Client: The target is an antitoxin VbhA domain-containing protein: MSDKLDLEAQWPELFTQLDTKKRRAVVQSFAAAWHEGWKPNREDVENLTDYMRGAIDRPEYERRATETAECQRAAPQDIKTV

The starting nanobody, numbered sequentially along its chain, is: EVQLVESGGGVVQPGRSLRLSCAASGFSLEFSTMHWVRQAPGKGLEWIGYIGLLDDTDYNPSLKSLVTISRDDSTNTLYLQMNSLRAEDTAIYYCAKARGVLIRFTGNLGRYYWGKGTLVTVSS

What is the site like?

Consultant: It is mostly helical. Target Ala25, Phe30, Tyr51, Met52 and Tyr61 offer nonpolar surface, among charged residues including Lys21, Lys22, Arg24, Glu36, Arg58 and Glu62. All structures and binding outcomes here are computed, with no experimental test.

Client: The first trial is F31N. In CDR1, Phe31 rests against target Arg24, Ala25 and Gln28.

Consultant: The model finds this less likely to bind than the parent, meaning the best design so far. It cannot place the nanobody reliably. Small, polar asparagine probably cannot replace the ring's broad packing surface.

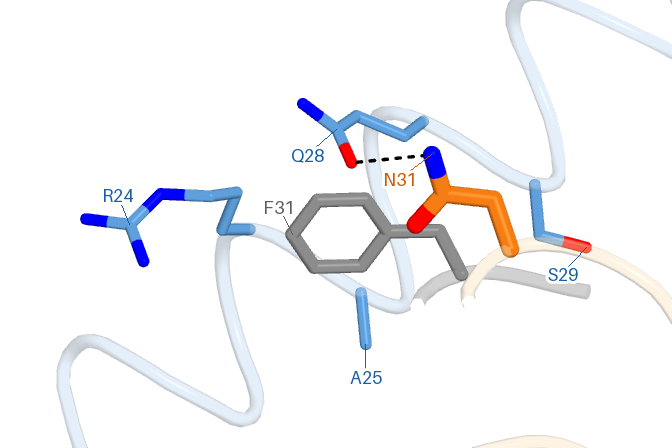
F31N beside target Arg24, Ala25 and Gln28, with the old side chain gray, the new one orange and target residues blue. Each close-up shows one of several predicted models, with close polar atoms joined by dashes; some don't hold up in repeat predictions, and the text doesn't count them.

Client: What about I103L? Ile103, in CDR3, lies against target Tyr51 and Tyr61.

Consultant: The predicted chance of binding is about the same, so the parent stays. Leucine keeps both tyrosines and reaches target Glu62, apparently an equivalent hydrophobic fit.

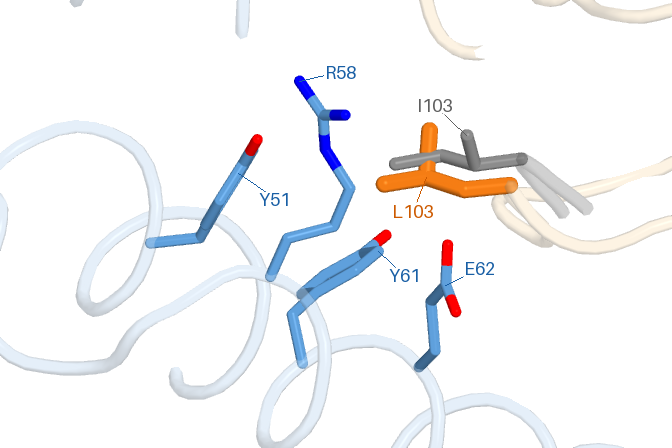
I103L with target Tyr51, Tyr61 and Glu62.

Client: And D58S? The binder's Asp58, in CDR2, touches target Arg58 and forms a salt bridge with it.

Consultant: Binding is about as likely, by the model, and aspartate stays. Serine hydrogen-bonds to the same arginine, which may offset the lost charge pair.

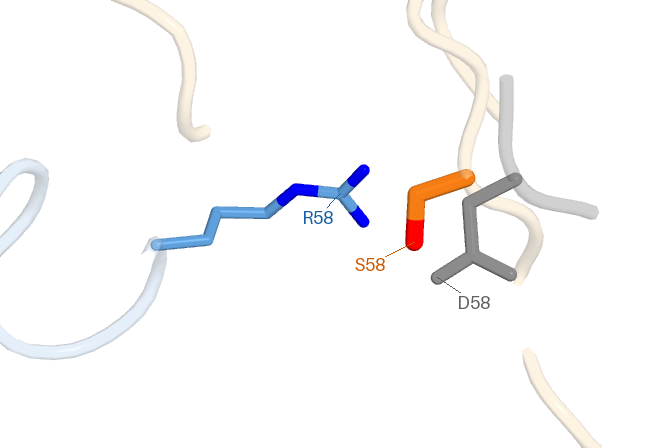
D58S beside target Arg58.

Client: Next is K97S+Y112L+Y113L. Lys97 forms a salt bridge with target Glu36, Tyr113 grazes that glutamate, and Tyr112 has no consistent contact.

Consultant: This design is predicted less likely to bind, and it has no dependable pose. Losing the salt bridge is a plausible cause, though the tyrosines might also support the loop.

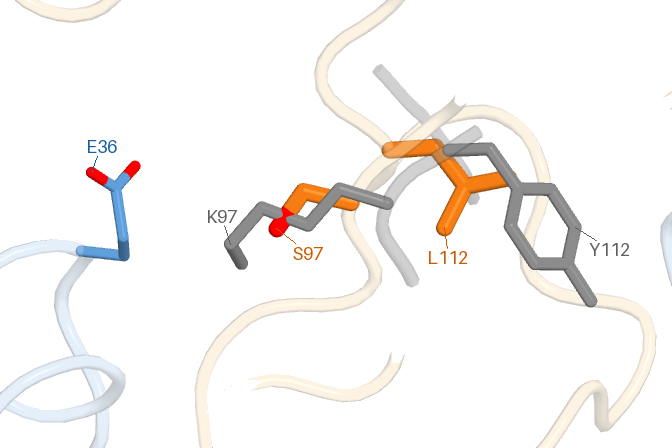
K97S and Y112L with target Glu36.

Client: How does I103V fare, shortening the isoleucine that meets target Tyr51 and Tyr61?

Consultant: It comes out level in the model and is not kept. Valine loses target Tyr51 but touches Tyr61 and Glu62, so a smaller hydrophobic residue seems adequate.

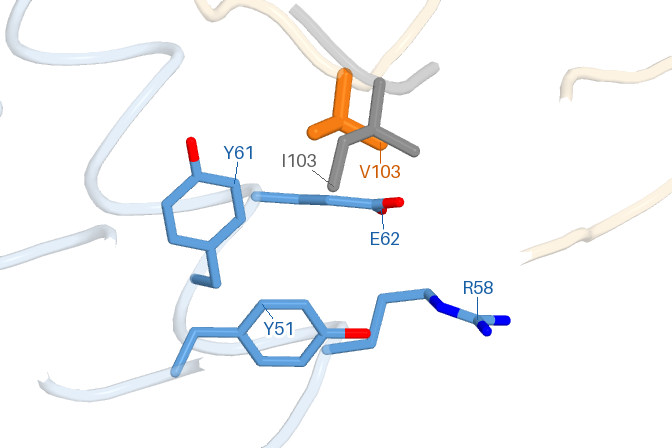
I103V with target Tyr51, Tyr61 and Glu62.

Client: What of L54E+I103T? Leu54 contacts target Lys21, Lys22 and Met52, and Ile103 the two target tyrosines.

Consultant: By the model, binding is less likely, with no trustworthy placement. Both changes make nonpolar contacts polar. Glutamate might seem suited to lysines, but leucine may be using their hydrocarbon stems. Either change could be responsible.

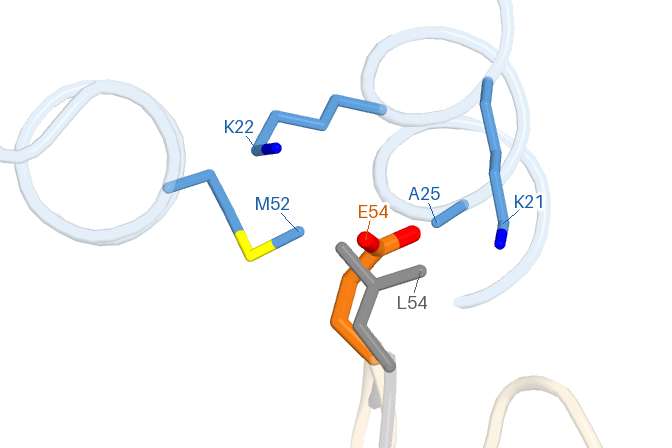
L54E among target Lys21, Lys22 and Met52.

Client: Then F31L+Y50K. Phe31 covers target Arg24, Ala25 and Gln28, while Tyr50 leans on target Arg58 and hydrogen-bonds to it.

Consultant: The pair lowers the predicted likelihood of binding and leaves the pose uncertain. Leucine offers less surface than the ring, and lysine could repel target Arg58, but their effects are not separated.

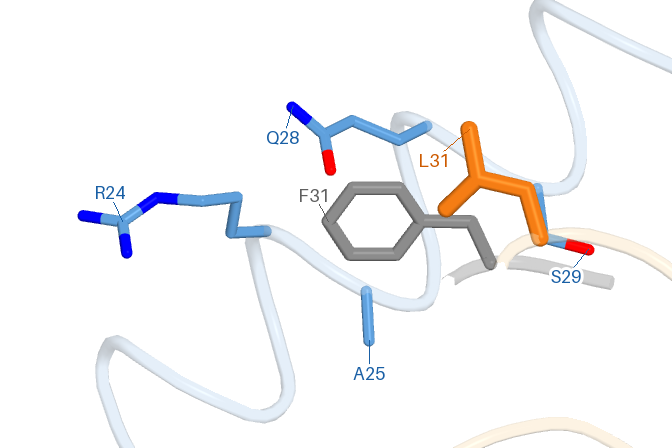
F31L beside target Arg24, Ala25 and Gln28.

Client: What does R104Y do? Arg104 sits against target Glu62.

Consultant: It leaves the modelled chance of binding about even, so the parent stands. The pose moves, yet tyrosine still meets that glutamate, suggesting the contact needs no positive charge.

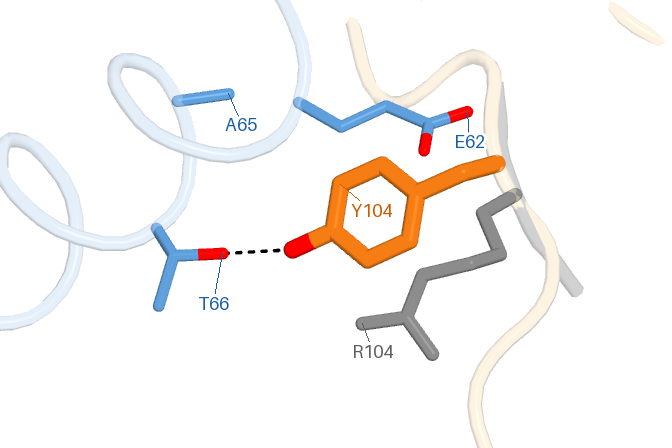
R104Y with target Glu62, Ala65 and Thr66.

Client: And Y50W, where tyrosine gives target Arg58 both packing and a hydrogen bond?

Consultant: The model sees no real difference, and tyrosine stays. Tryptophan keeps the packing without the hydrogen bond, so an aromatic face against the arginine may be what counts.

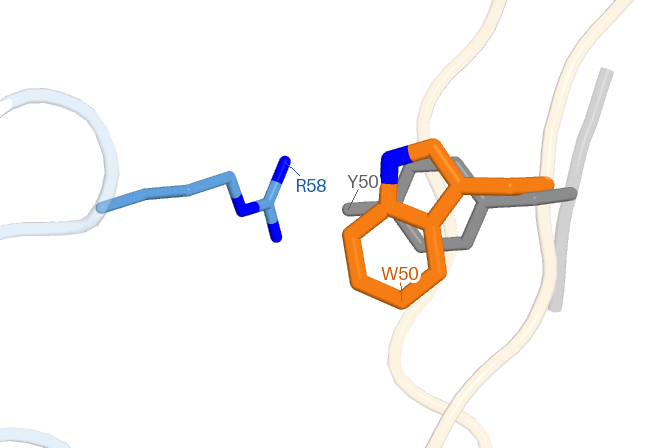
Y50W beside target Arg58.

Client: Now I103L+G110S. Ile103 touches target Tyr51 and Tyr61, and Gly110 has no stable partner.

Consultant: This is predicted about as likely to bind, and neither change is kept. Leucine again adds target Glu62, while serine finds no lasting contact. Both appear simply tolerated.

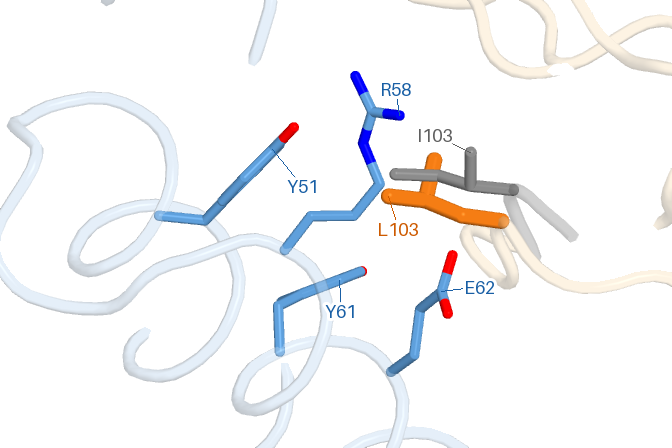
I103L among target Tyr51, Arg58, Tyr61 and Glu62.

Client: What about G100S? The backbone of Gly100 hydrogen-bonds to target Glu36.

Consultant: The computed outlook is essentially unchanged, so glycine stays. That bond disappears, while binder Arg104 gains one to target Thr66, perhaps in compensation.

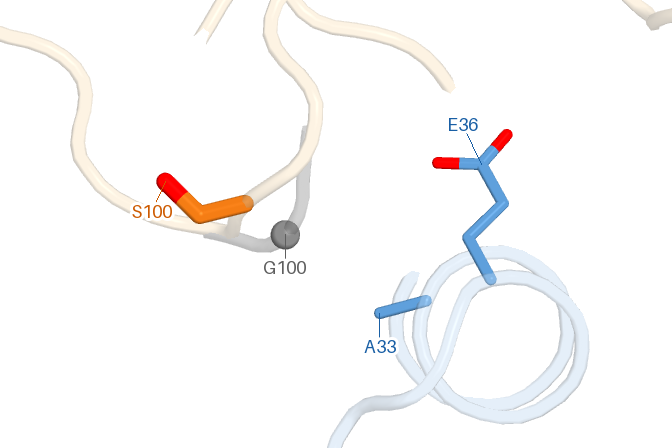
G100S with target Ala33 and Glu36.

Client: Next comes R104E+G110D. Arg104 contacts target Glu62, and Gly110 touches nothing consistently.

Consultant: This is more likely to bind, by the model, and becomes the parent. Glu104 lies against target Arg58 and Glu62 and makes a backbone hydrogen bond to the latter, despite their like charges. Asp110 has no regular contact. The new contacts may outweigh the repulsion, but neither change can take sole credit.

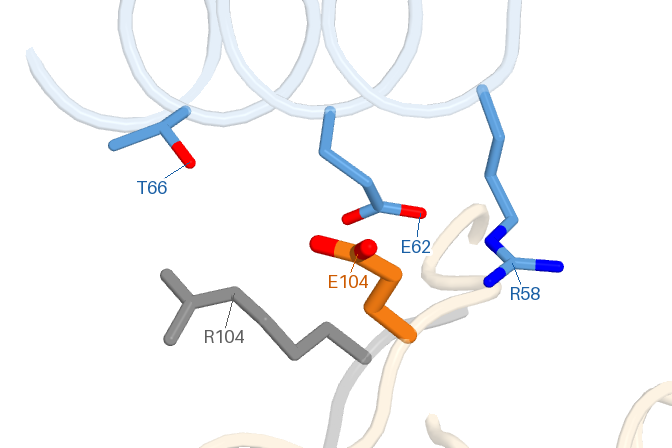
R104E with target Arg58, Glu62 and Thr66.

Client: From that parent, what of R99I+I103L+E104Y? Arg99 brushes target Glu36. Ile103 meets target Tyr51, Arg58 and Tyr61, Glu104 meets target Arg58 and Glu62, and both have backbone hydrogen bonds to Glu62.

Consultant: Binding becomes less likely in the prediction, so the parent holds. Ile99 still brushes the glutamate, Leu103 keeps the tyrosines, and Tyr104 touches target Glu62 and Ala65 and hydrogen-bonds to Thr66. Both backbone bonds to target Glu62 are gone, which may cost more than the new contacts return.

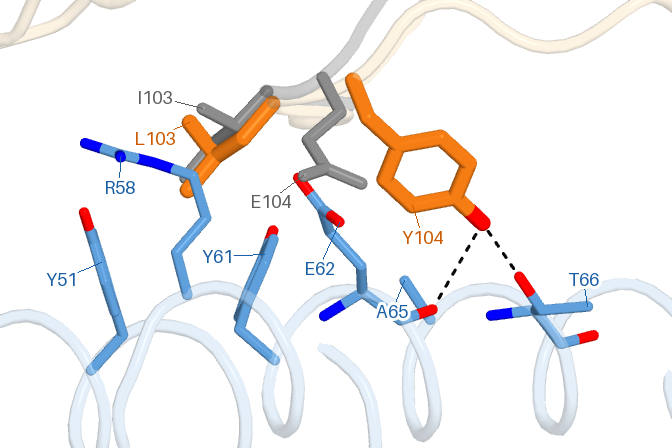
I103L and E104Y with target Tyr51, Tyr61, Glu62 and Thr66.

Client: And D56I? Asp56 hydrogen-bonds to target Tyr51.

Consultant: The model rates it less likely to bind, and it is dropped. Isoleucine hardly reaches the tyrosine, and its side chain cannot accept a hydrogen bond, which probably explains the loss.

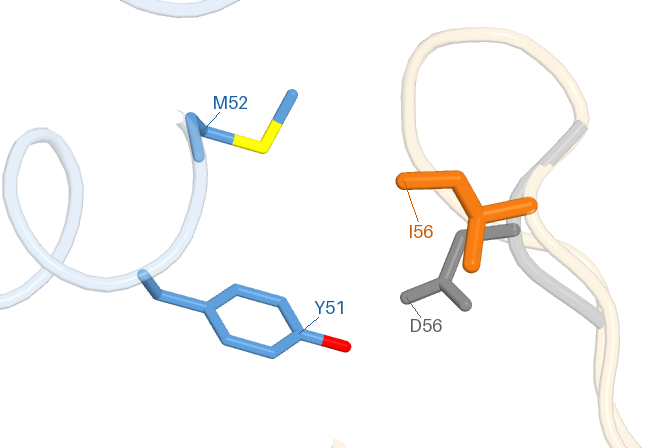
D56I beside target Tyr51 and Met52.

Client: What about R99I alone, where arginine only skims target Glu36?

Consultant: That raises the predicted likelihood of binding and is carried forward. Isoleucine also only skims the glutamate, so contacts do not explain the gain. It does suggest that the earlier triple suffered from its changes at binder positions 103 and 104.

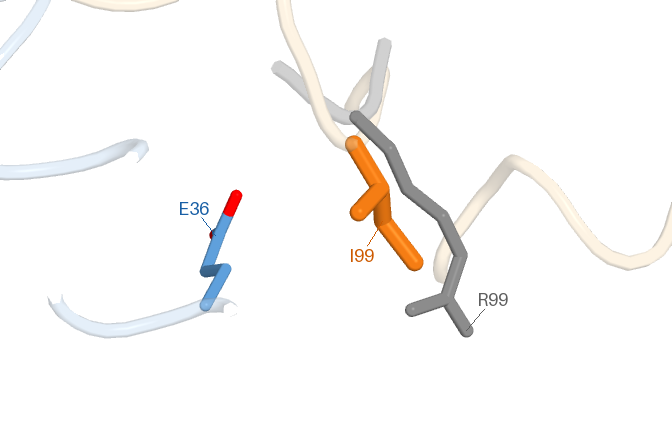
R99I beside target Glu36.

Client: Then S32N, in CDR1. Ser32 has no persistent target contact.

Consultant: The result is more likely to bind, by the model, and is the new parent. Asn32 lightly touches target Ala32, and binder Leu102 now rests on target Glu62. The benefit may come indirectly, from how the loops settle.

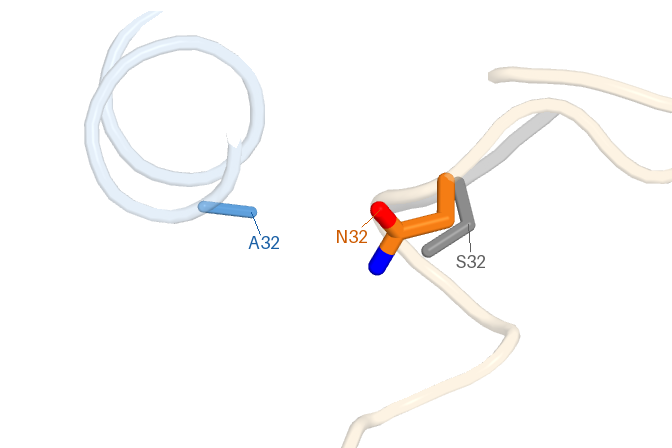
S32N beside target Ala32.

Client: How about I99V+L102I+E104Y? In this parent, Ile99 presses on target Glu36 and Leu102 on target Glu62 and Ala65. Glu104 touches that same Glu62 and has a backbone bond to it.

Consultant: The model makes this far less likely to bind, so the parent stays. The nanobody shifts. Val99 loses its contact, Ile102 merely grazes target Tyr61, and Tyr104 lies against target Arg58 and Glu62. Binder Leu53 also loses target Met52, and binder Ile103 its backbone bond to target Glu62. Together the changes seem to unseat CDR3, with effects reaching CDR2.

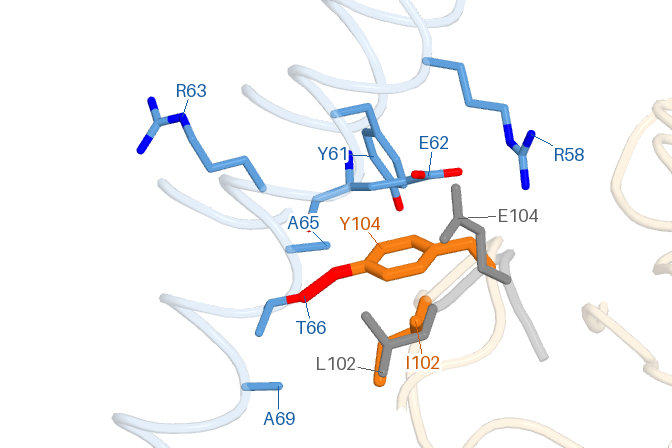
L102I and E104Y with target Arg58, Tyr61, Glu62 and Ala65.

Client: And T106S+G107D+N108D? None of these CDR3 residues is in steady contact with the target.

Consultant: Binding is predicted to be more likely, and all three are kept. The new residues make no steady contact either, leaving the gain unexplained. Loop shape or overall charge could contribute.

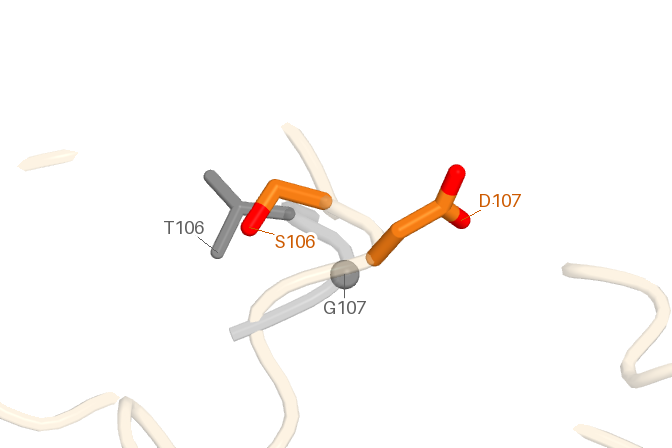
T106S and G107D, with no target residue close enough to draw.

Client: Which design is best overall?

Consultant: The one carrying S32N+R99I+R104E+T106S+G107D+N108D+G110D. By the model, it is far more likely to bind than the start, and its interface is confidently predicted. Its sequence is: EVQLVESGGGVVQPGRSLRLSCAASGFSLEFNTMHWVRQAPGKGLEWIGYIGLLDDTDYNPSLKSLVTISRDDSTNTLYLQMNSLRAEDTAIYYCAKAIGVLIEFSDDLDRYYWGKGTLVTVSS

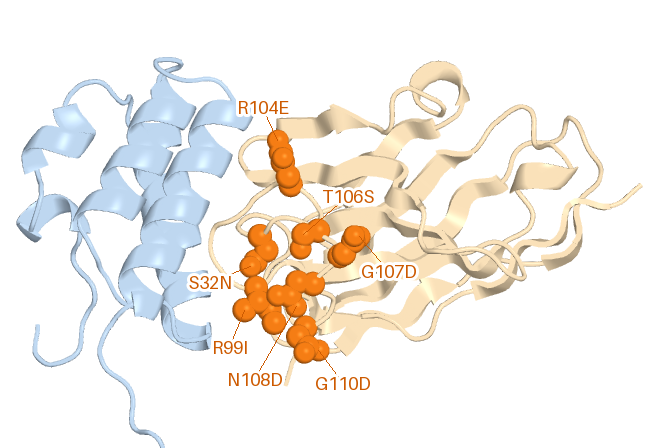
The whole final complex, with the target pale blue, the binder pale orange and side chains that differ from the start as orange spheres.

Client: So what does this target want from a binder?

Consultant: The predictions favor hydrophobic packing supported by polar contacts. Binder Phe31 covers target Arg24, Ala25 and Gln28. Binder Leu53 and Leu54 meet target Ala25 and Met52, while binder Val101, Leu102 and Ile103 span target Phe30, Tyr51, Tyr61, Glu62 and Ala65. Position 103 also accepts leucine or valine.

Facing target Arg58, they favor an aromatic residue at binder position 50 and aspartate or serine at 58. They also favor keeping binder Asp56 for target Tyr51, probably Lys97 for target Glu36, and the backbone bonds from Ile103 and Glu104 to target Glu62. Binder Asn32 and Ile99 each help, and a more acidic CDR3 does well, though the acids are only tried in combinations.

They argue against a small polar residue at binder position 31 or isoleucine at 56. With less certainty about which change is to blame, they also disfavor making 54 and 103 polar together, removing both rings at 31 and 50, and reshaping 99, 102 and 104 at once.